# Redesigning a nanobody against a bacterial GTP-binding protein

The target is a GTP-binding protein from Gammaproteobacteria, possibly just one domain of it, and the binder is a 119-residue nanobody. All structures here are computed, and every effect on binding is a prediction drawn from them rather than a measurement.

Target sequence: MRYTRNMVTGASTANLAIILIDARNGVVEQTIRHSYLVSLLGIKHIVVCINKMDMVDYSGDVYHSIIDKYRVLAQQLKLQDVTYIPVSALK

Starting nanobody: QVQLVESGGGLVQAGGSLRLSCAASGSISNFLGVGWYRQAPGKQRELVATIFSVGIIYYADSVKGRFTISRDNAKNTVYLQMNSLKPEDTAVYYCRHYAPRGLKSESYWGQGTQVTVSS

Predicted complex (target, then binder):
């Protein structure tokens, strides 16, 4: 099992959660578990950081494939406000 | 359905500038991001610059500092300002848009515009 550091930190106090997704791995079971917990906590604003985009050469296909999968999950969990941000470790 | 038309290519001397345009028809207000790609003869298509939907911009190292990508939402148009052009920038330049279709993202390519940089 690979751990992506999952931090509900700093910005979670106003009904905000940050979900980290490693662009190389995409939406994995850990992502689903953390999103489910966010839903159970009634958190209404989610930022999905698609991390390590430098490791996939900022591929739009990779980025949007991950977003497409997360949208299905978000719809099933009834998450209301989801924003996607591409990030990298060096930025 | 989104249709993309690139323009602004041509022949230019090294050190010169060109501004490429990518005009989109259809549902551009719904798109998720846009990028410029280029393909030189005998080479694979490579990413040059992209604007993600939240406004975050990436440039390939080979063009960073020389090229600027920008977007004019009122005209449904994305631009690539290319300064300090080098012969190595010679290629067909394509724009690519991502747009939602239901829960999926679809991508669309333009026809390409030739950029030729003479020494």
């Amino acid at each position: 099992m690979r751990y992506t550091r999952n931090m509900v930190t700093g910005a979670s106090t106003a009904n905000l959660a940050i979900i980290l997704i490693d662009a190389r791995n995409g939406v994995v079971e850990q992502t689903i578990r953390h999103s489910y917990l966010v839903s159970l906590l009634g958190i209404k604003h989610i930022v999905v950081c698609i991390n390590k985009m430098d490791m996939v050469d900022y591929s739009g296909d990779v980025y949007h494939s991950i977003i497409d999968k997360y949208r299905v999950l978000a719809q099933q969990l009834k998450l209301q406000d989801v924003t996607y941000i591409p990030v990298s470790a060096l930025k | 359905q989104v249709q993309l038309v690139e323009s602004g290519g041509g022949l230019v001397q090294a050190g010169g500038s060109l501004r490429l345009s990518c005009a989109a028809s259809g549902s551009i207000s719904n798109f998720l991001g846009v990028g410029w790609y280029r393909q030189a003869p005998g080479k694979q298509r490579e990413l040059v610059a992209t604007i993600f939907s939240v406004g975050i911009i990436y440039y390939a190292d080979s063009v960073k500092g020389r090229f600027t990508i920008s977007r004019d939402n009122a005209k449904n148009t994305v631009y690539l300002q290319m300064n300090s052009l080098k012969p190595e920038d010679t290629a067909v330049y394509y724009c690519r848009h991502y747009a939602p279709r239901g829960l999926k993202s679809e991508s669309y390519w333009g026809q390409g515009t030739q950029v030729t940089v003479s020494s």

Residues are numbered sequentially along each chain, not by an antibody scheme.

In the starting design, CDR3 lies along a target helix. Binder R96 forms a salt bridge with target D61, and Y98 hydrogen-bonds to that aspartate while resting on G60 and H64. Binder S105 hydrogen-bonds to target D68 and R71, L103 meets V72, and L32 of CDR1 leans on H64.

CDR2 covers a neighboring patch, where binder F52 sits against target M53, Y58, Y63 and P86. Each variant is built from, and compared with, the parent sequence, meaning the best design so far.

## 1. F52D+Y98Q+S105T

With F52D+Y98Q+S105T, the binder is predicted to end up binding far worse, and no reliable pose emerges. Aspartate puts a charge where F52 of CDR2 covers a largely nonpolar target patch. In CDR3, glutamine removes the ring lying on target G60 and H64, and threonine adds a branch beside D68. Any of these could contribute, and the parent sequence stays.

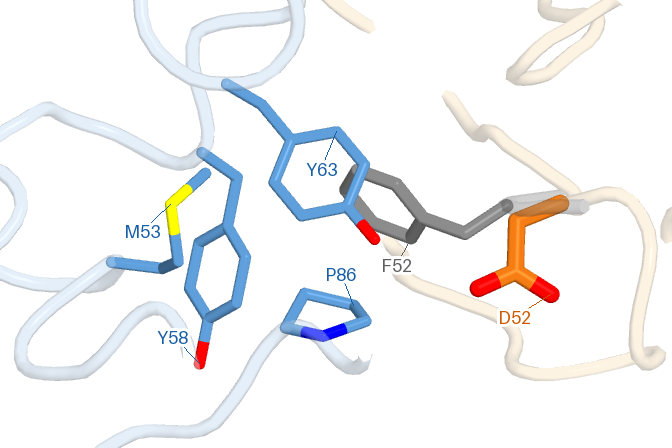
F52D laid onto the earlier pose by target M53, Y58, Y63 and P86, with the old side chain gray, the new one orange and target residues blue. Only one of the repeated predictions is pictured each time, with dashes for its possible hydrogen bonds; the text follows the consensus of the predictions, so the two can differ.

## 2. V54T

Set against the parent sequence, the V54T variant shows about the same predicted binding. This CDR2 valine only grazes target T83, Y84 and P86, and threonine still grazes the last two, while binder F52 loses contact with target Y58. A similarly shaped side chain at the rim seems to matter little. Valine stays.

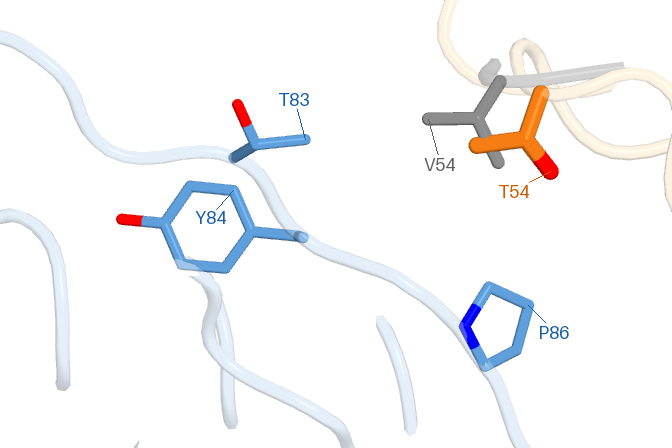
V54T beside target T83, Y84 and P86.

## 3. R96N

For R96N, modelled binding is weaker than the parent's, and the complex cannot be placed with confidence. Asparagine is short and neutral, so it cannot reproduce the salt bridge from this CDR3 arginine to target D61. That loss is the likely cause, and arginine stays.

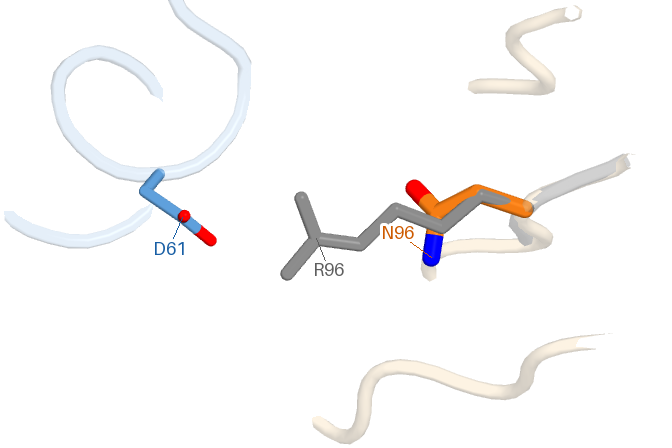
R96N laid onto the earlier pose near target D61.

## 4. L103P

As for L103P, the binder is expected to bind worse, with its position on the target uncertain. The CDR3 leucine rests against target V72. Proline shortens that nonpolar reach and restricts the backbone, either of which could unsettle the loop. The change is dropped.

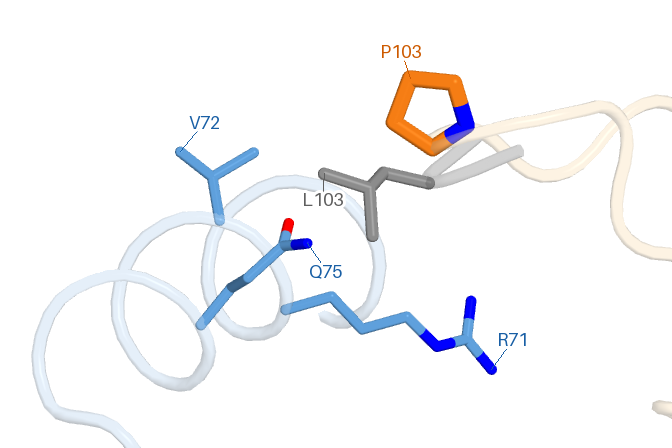
L103P near target R71, V72 and Q75.

## 5. Y58I+Y98I+L103I

The Y58I+Y98I+L103I variant is comparable to the parent in predicted binding, but its pose is different. Binder position 58, in CDR2, leaves target Y58 for Y36 and L77. I98 lies against target V72, L73 and Q76 instead of G60 and H64, and I103 trades contact with V72 for a backbone hydrogen bond to K69.

The tie therefore says little about whether isoleucine suits the original site. The parent sequence stays.

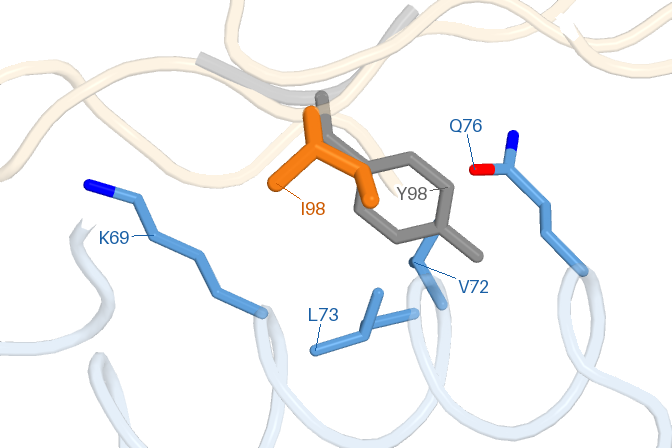
Y98I with target K69, V72, L73 and Q76, the old binder laid onto the new pose.

## 6. G33Q

With G33Q, computed binding is stronger than the parent's. Glycine at this CDR1 position makes no steady contact, whereas glutamine reaches target H64 and hydrogen-bonds to it. The added polar contact plausibly outweighs binder F52 slipping off target Y58. This variant becomes the parent sequence.

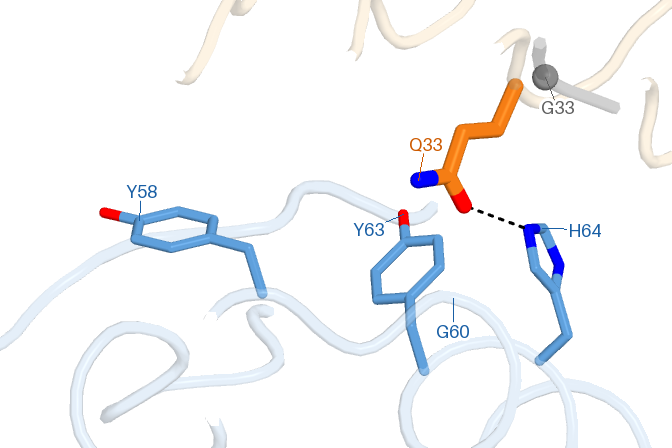
G33Q among target Y58, G60, Y63 and H64.

## 7. V54A+I56V+Y58H

As for V54A+I56V+Y58H, the binder is predicted to bind better. All three CDR2 side chains shrink while staying near the target. A54 brushes target Y84 and I85 rather than Y84 and P86, V56 keeps isoleucine's contact with P86, and H58 still presents a ring to target Y58.

Binder S105 also gains a hydrogen bond to target H64, so a trimmer CDR2 may let CDR3 settle more closely. No single change can be credited, and all three enter the parent sequence.

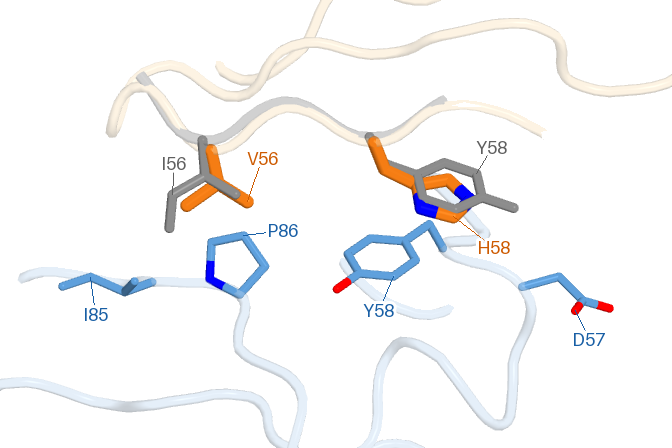
I56V and Y58H beside target D57, Y58, I85 and P86.

## 8. Q33N+K104D+S105Q

Against the new parent, Q33N+K104D+S105Q is far inferior in modelled binding and finds no dependable pose. Asparagine shortens the side chain reaching target H64, aspartate puts a negative charge near target D68, and glutamine enlarges the serine that bonds to H64, D68 and R71. Their effects cannot be separated here, and none is kept.

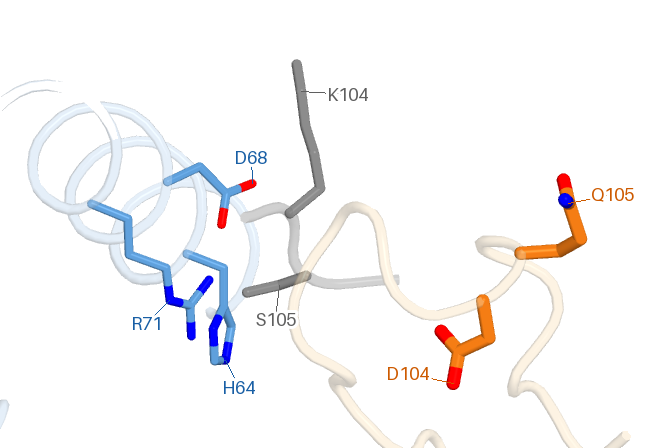
S105Q and K104D laid onto the earlier pose by target H64, D68 and R71.

## 9. Q33L

For Q33L, expected binding is far weaker than the parent's. Leucine touches target H64 but cannot hydrogen-bond to it as glutamine does. Glycine also lacks that bond, so the size of the drop may reflect an added cost of placing a branched, nonpolar group beside the histidine. Glutamine stays.

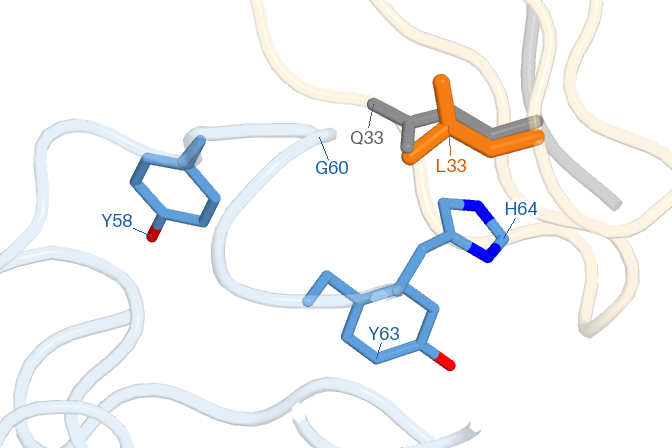
Q33L among target Y58, G60, Y63 and H64.

## 10. Y98K

With Y98K, the binder ends up far worse in predicted binding, and no trustworthy pose is found. Tyrosine lays its ring on target G60 and H64 and hydrogen-bonds to both the backbone and side chain of D61. Lysine could in principle pair with D61, but charge apparently cannot replace that fit. Tyrosine stays.

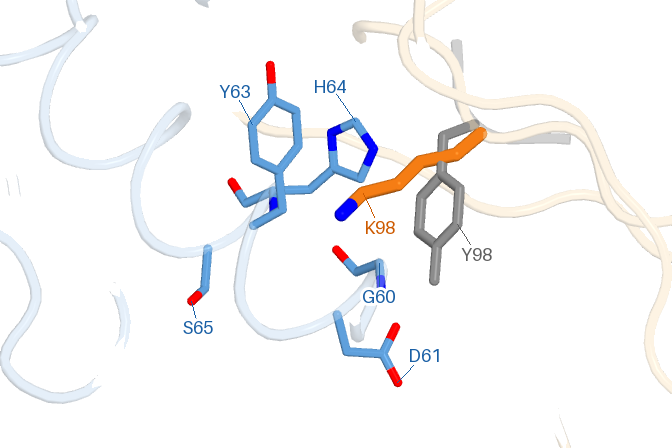
Y98K laid onto the earlier pose by target G60, D61, Y63, H64 and S65.

## 11. H58G+Y98R+S105G

Compared with the parent, H58G+Y98R+S105G has far inferior computed binding, with no well-defined placement. The glycines remove the binder's ring against target Y58 and its hydroxyl among H64, D68 and R71, while arginine replaces the tyrosine at D61. Both CDR2 and CDR3 are disturbed, so the loss cannot be assigned to one change. The variant is set aside.

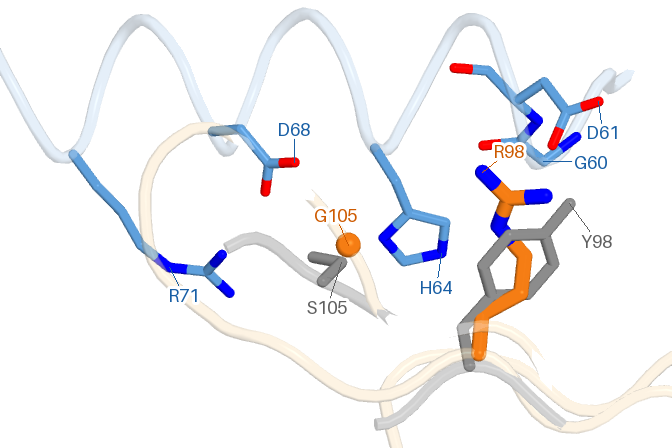
Y98R and S105G laid onto the earlier pose by target G60, D61, H64, D68 and R71.

## 12. K104G

For K104G, predicted binding is weaker than the parent's. Lysine and glycine alike only skim target D68 and R71, but the neighboring binder S105 loses its hydrogen bonds to H64 and R71 and no longer rests on H64. Glycine probably loosens the stretch of CDR3 that positions the serine. Lysine stays.

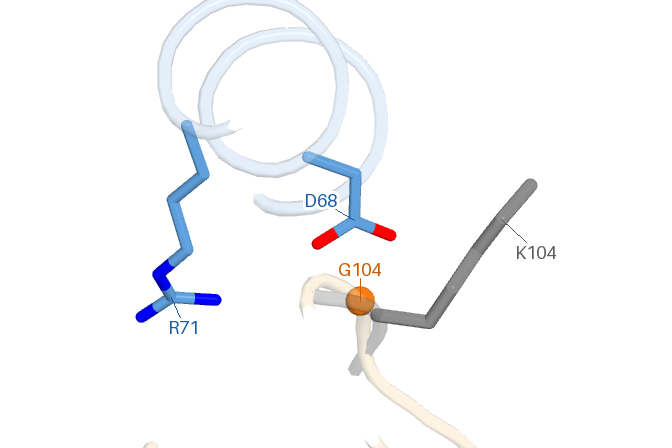
K104G near target D68 and R71.

## 13. S105K

As for S105K, the binder is expected to bind far worse. Lysine still touches target H64 and forms a salt bridge with D68, but serine's hydrogen bonds to H64, D68 and R71 disappear, including the one from the binder backbone. A single charge pair seems poor compensation for that close-range network. Serine stays.

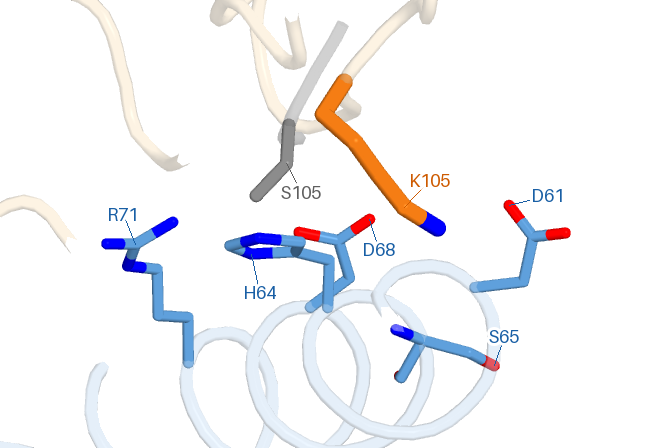
S105K with target D61, H64, S65, D68 and R71.

## 14. R96F

Set against the parent, the R96F variant is inferior in modelled binding. Phenylalanine gives up the salt bridge to target D61 and makes no lasting contact of its own, while binder S105 loses its bond to H64. Together with R96N, this suggests that the position needs a positive charge that can reach D61. Arginine stays.

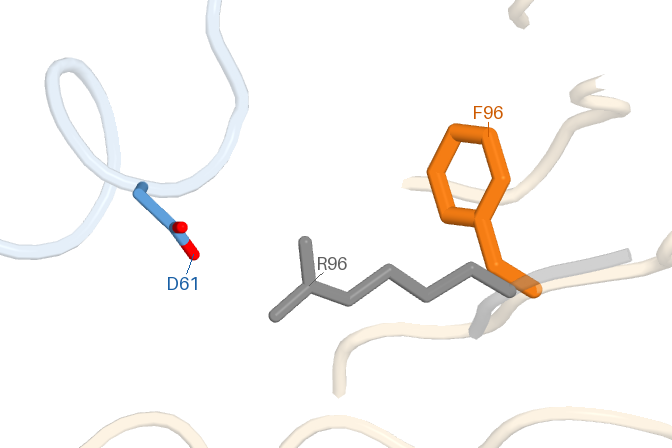
R96F near target D61.

## 15. S105R

With S105R, computed binding is far weaker than the parent's. Arginine lies against target H64 but keeps none of serine's hydrogen bonds, and a new contact between binder K104 and target D68 does not make up for them. Like lysine, it is probably too long for this spot, and its charge may be unwelcome near target R71. The change is dropped.

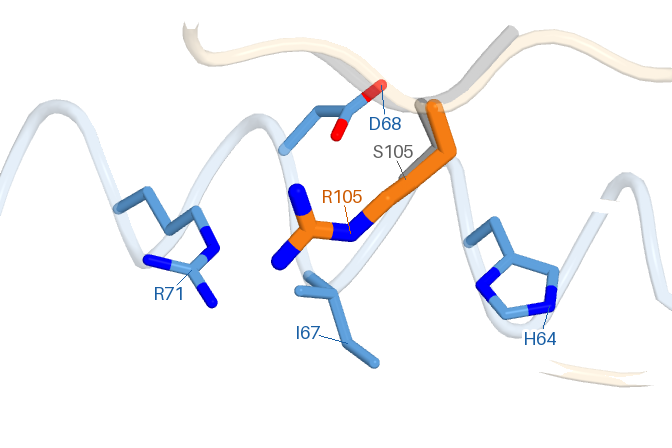
S105R with target H64, I67, D68 and R71.

## 16. P100Q

As for P100Q, the binder is predicted to end up binding better. Proline in CDR3 makes only glancing contact with target R71, whereas glutamine lies against it. The longer, neutral side chain may cover the arginine without repelling it, and removing proline may also let the loop adjust. This variant becomes the parent sequence.

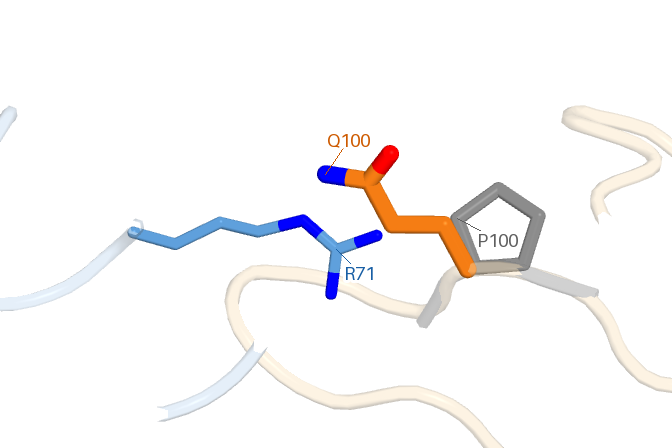
P100Q beside target R71.

## 17. Q33N

The Q33N variant falls below the parent in expected binding. Asparagine keeps the hydrogen bond to target H64 and also presses against it, but binder L103 loses a backbone hydrogen bond to target R71. Perhaps the shorter side chain reaches H64 only by shifting the binder, at a cost further along the helix. Glutamine stays.

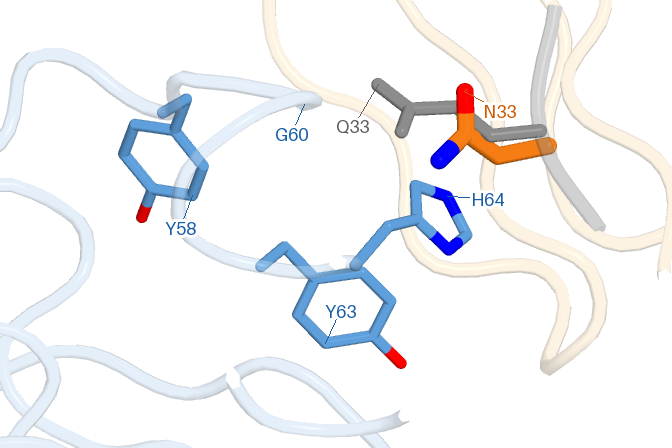
Q33N among target Y58, G60, Y63 and H64.

## 18. Y98T

For Y98T, predicted binding is far weaker than the parent's. Threonine still touches target H64, but the contact with G60 and the hydrogen bonds to D61 are gone, and binder S105 loses its bond to H64. A hydroxyl evidently does little here without the ring that carries it out to D61. Tyrosine stays.

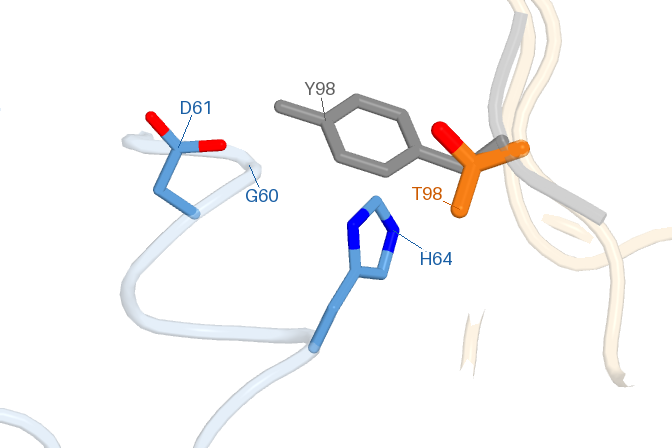
Y98T near target G60, D61 and H64.

## The resulting design

The best design carries G33Q+V54A+I56V+Y58H+P100Q. It is predicted to bind far better than the starting nanobody, and its interface is modelled with confidence.

Final sequence: QVQLVESGGGLVQAGGSLRLSCAASGSISNFLQVGWYRQAPGKQRELVATIFSAGVIHYADSVKGRFTISRDNAKNTVYLQMNSLKPEDTAVYYCRHYAQRGLKSESYWGQGTQVTVSS

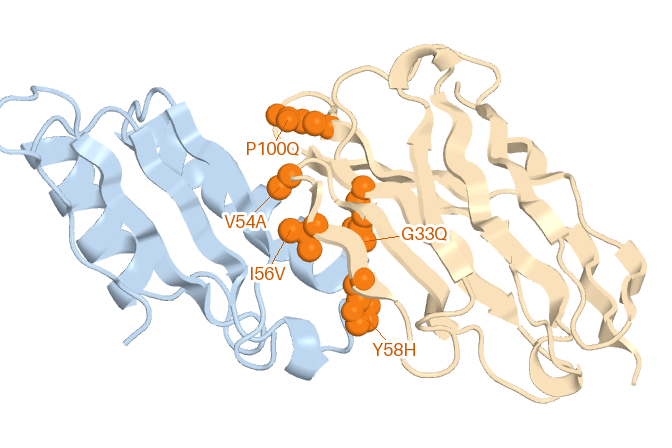
The whole final complex, with the target pale blue, the binder pale orange and side chains that differ from the start as orange spheres.

## What this target wants from a binder

The predictions favor a close polar fit along the target helix bearing D61, H64, D68 and R71. On the binder, that means arginine at 96 to pair with D61, and tyrosine at 98 to bond with D61 while covering G60 and H64. Position 105 favors serine, whose small hydroxyl side chain sits among H64, D68 and R71. Position 33 favors glutamine, where both length and polarity appear to matter for meeting H64.

Further along the helix, the models favor binder Q100 against target R71 and binder L103 across R71, V72 and Q75. In CDR2 they favor the compact A54, V56 and H58, tested only as a set, alongside F52 on target Y58, Y63 and P86.

The predictions argue against long basic side chains at binder position 105, losing the ring at 98 in this pose, losing the charge at 96, and leucine or asparagine at 33. They also disfavor proline at 103 and glycine at 104, where even a residue that scarcely meets the target may hold its neighbor in place.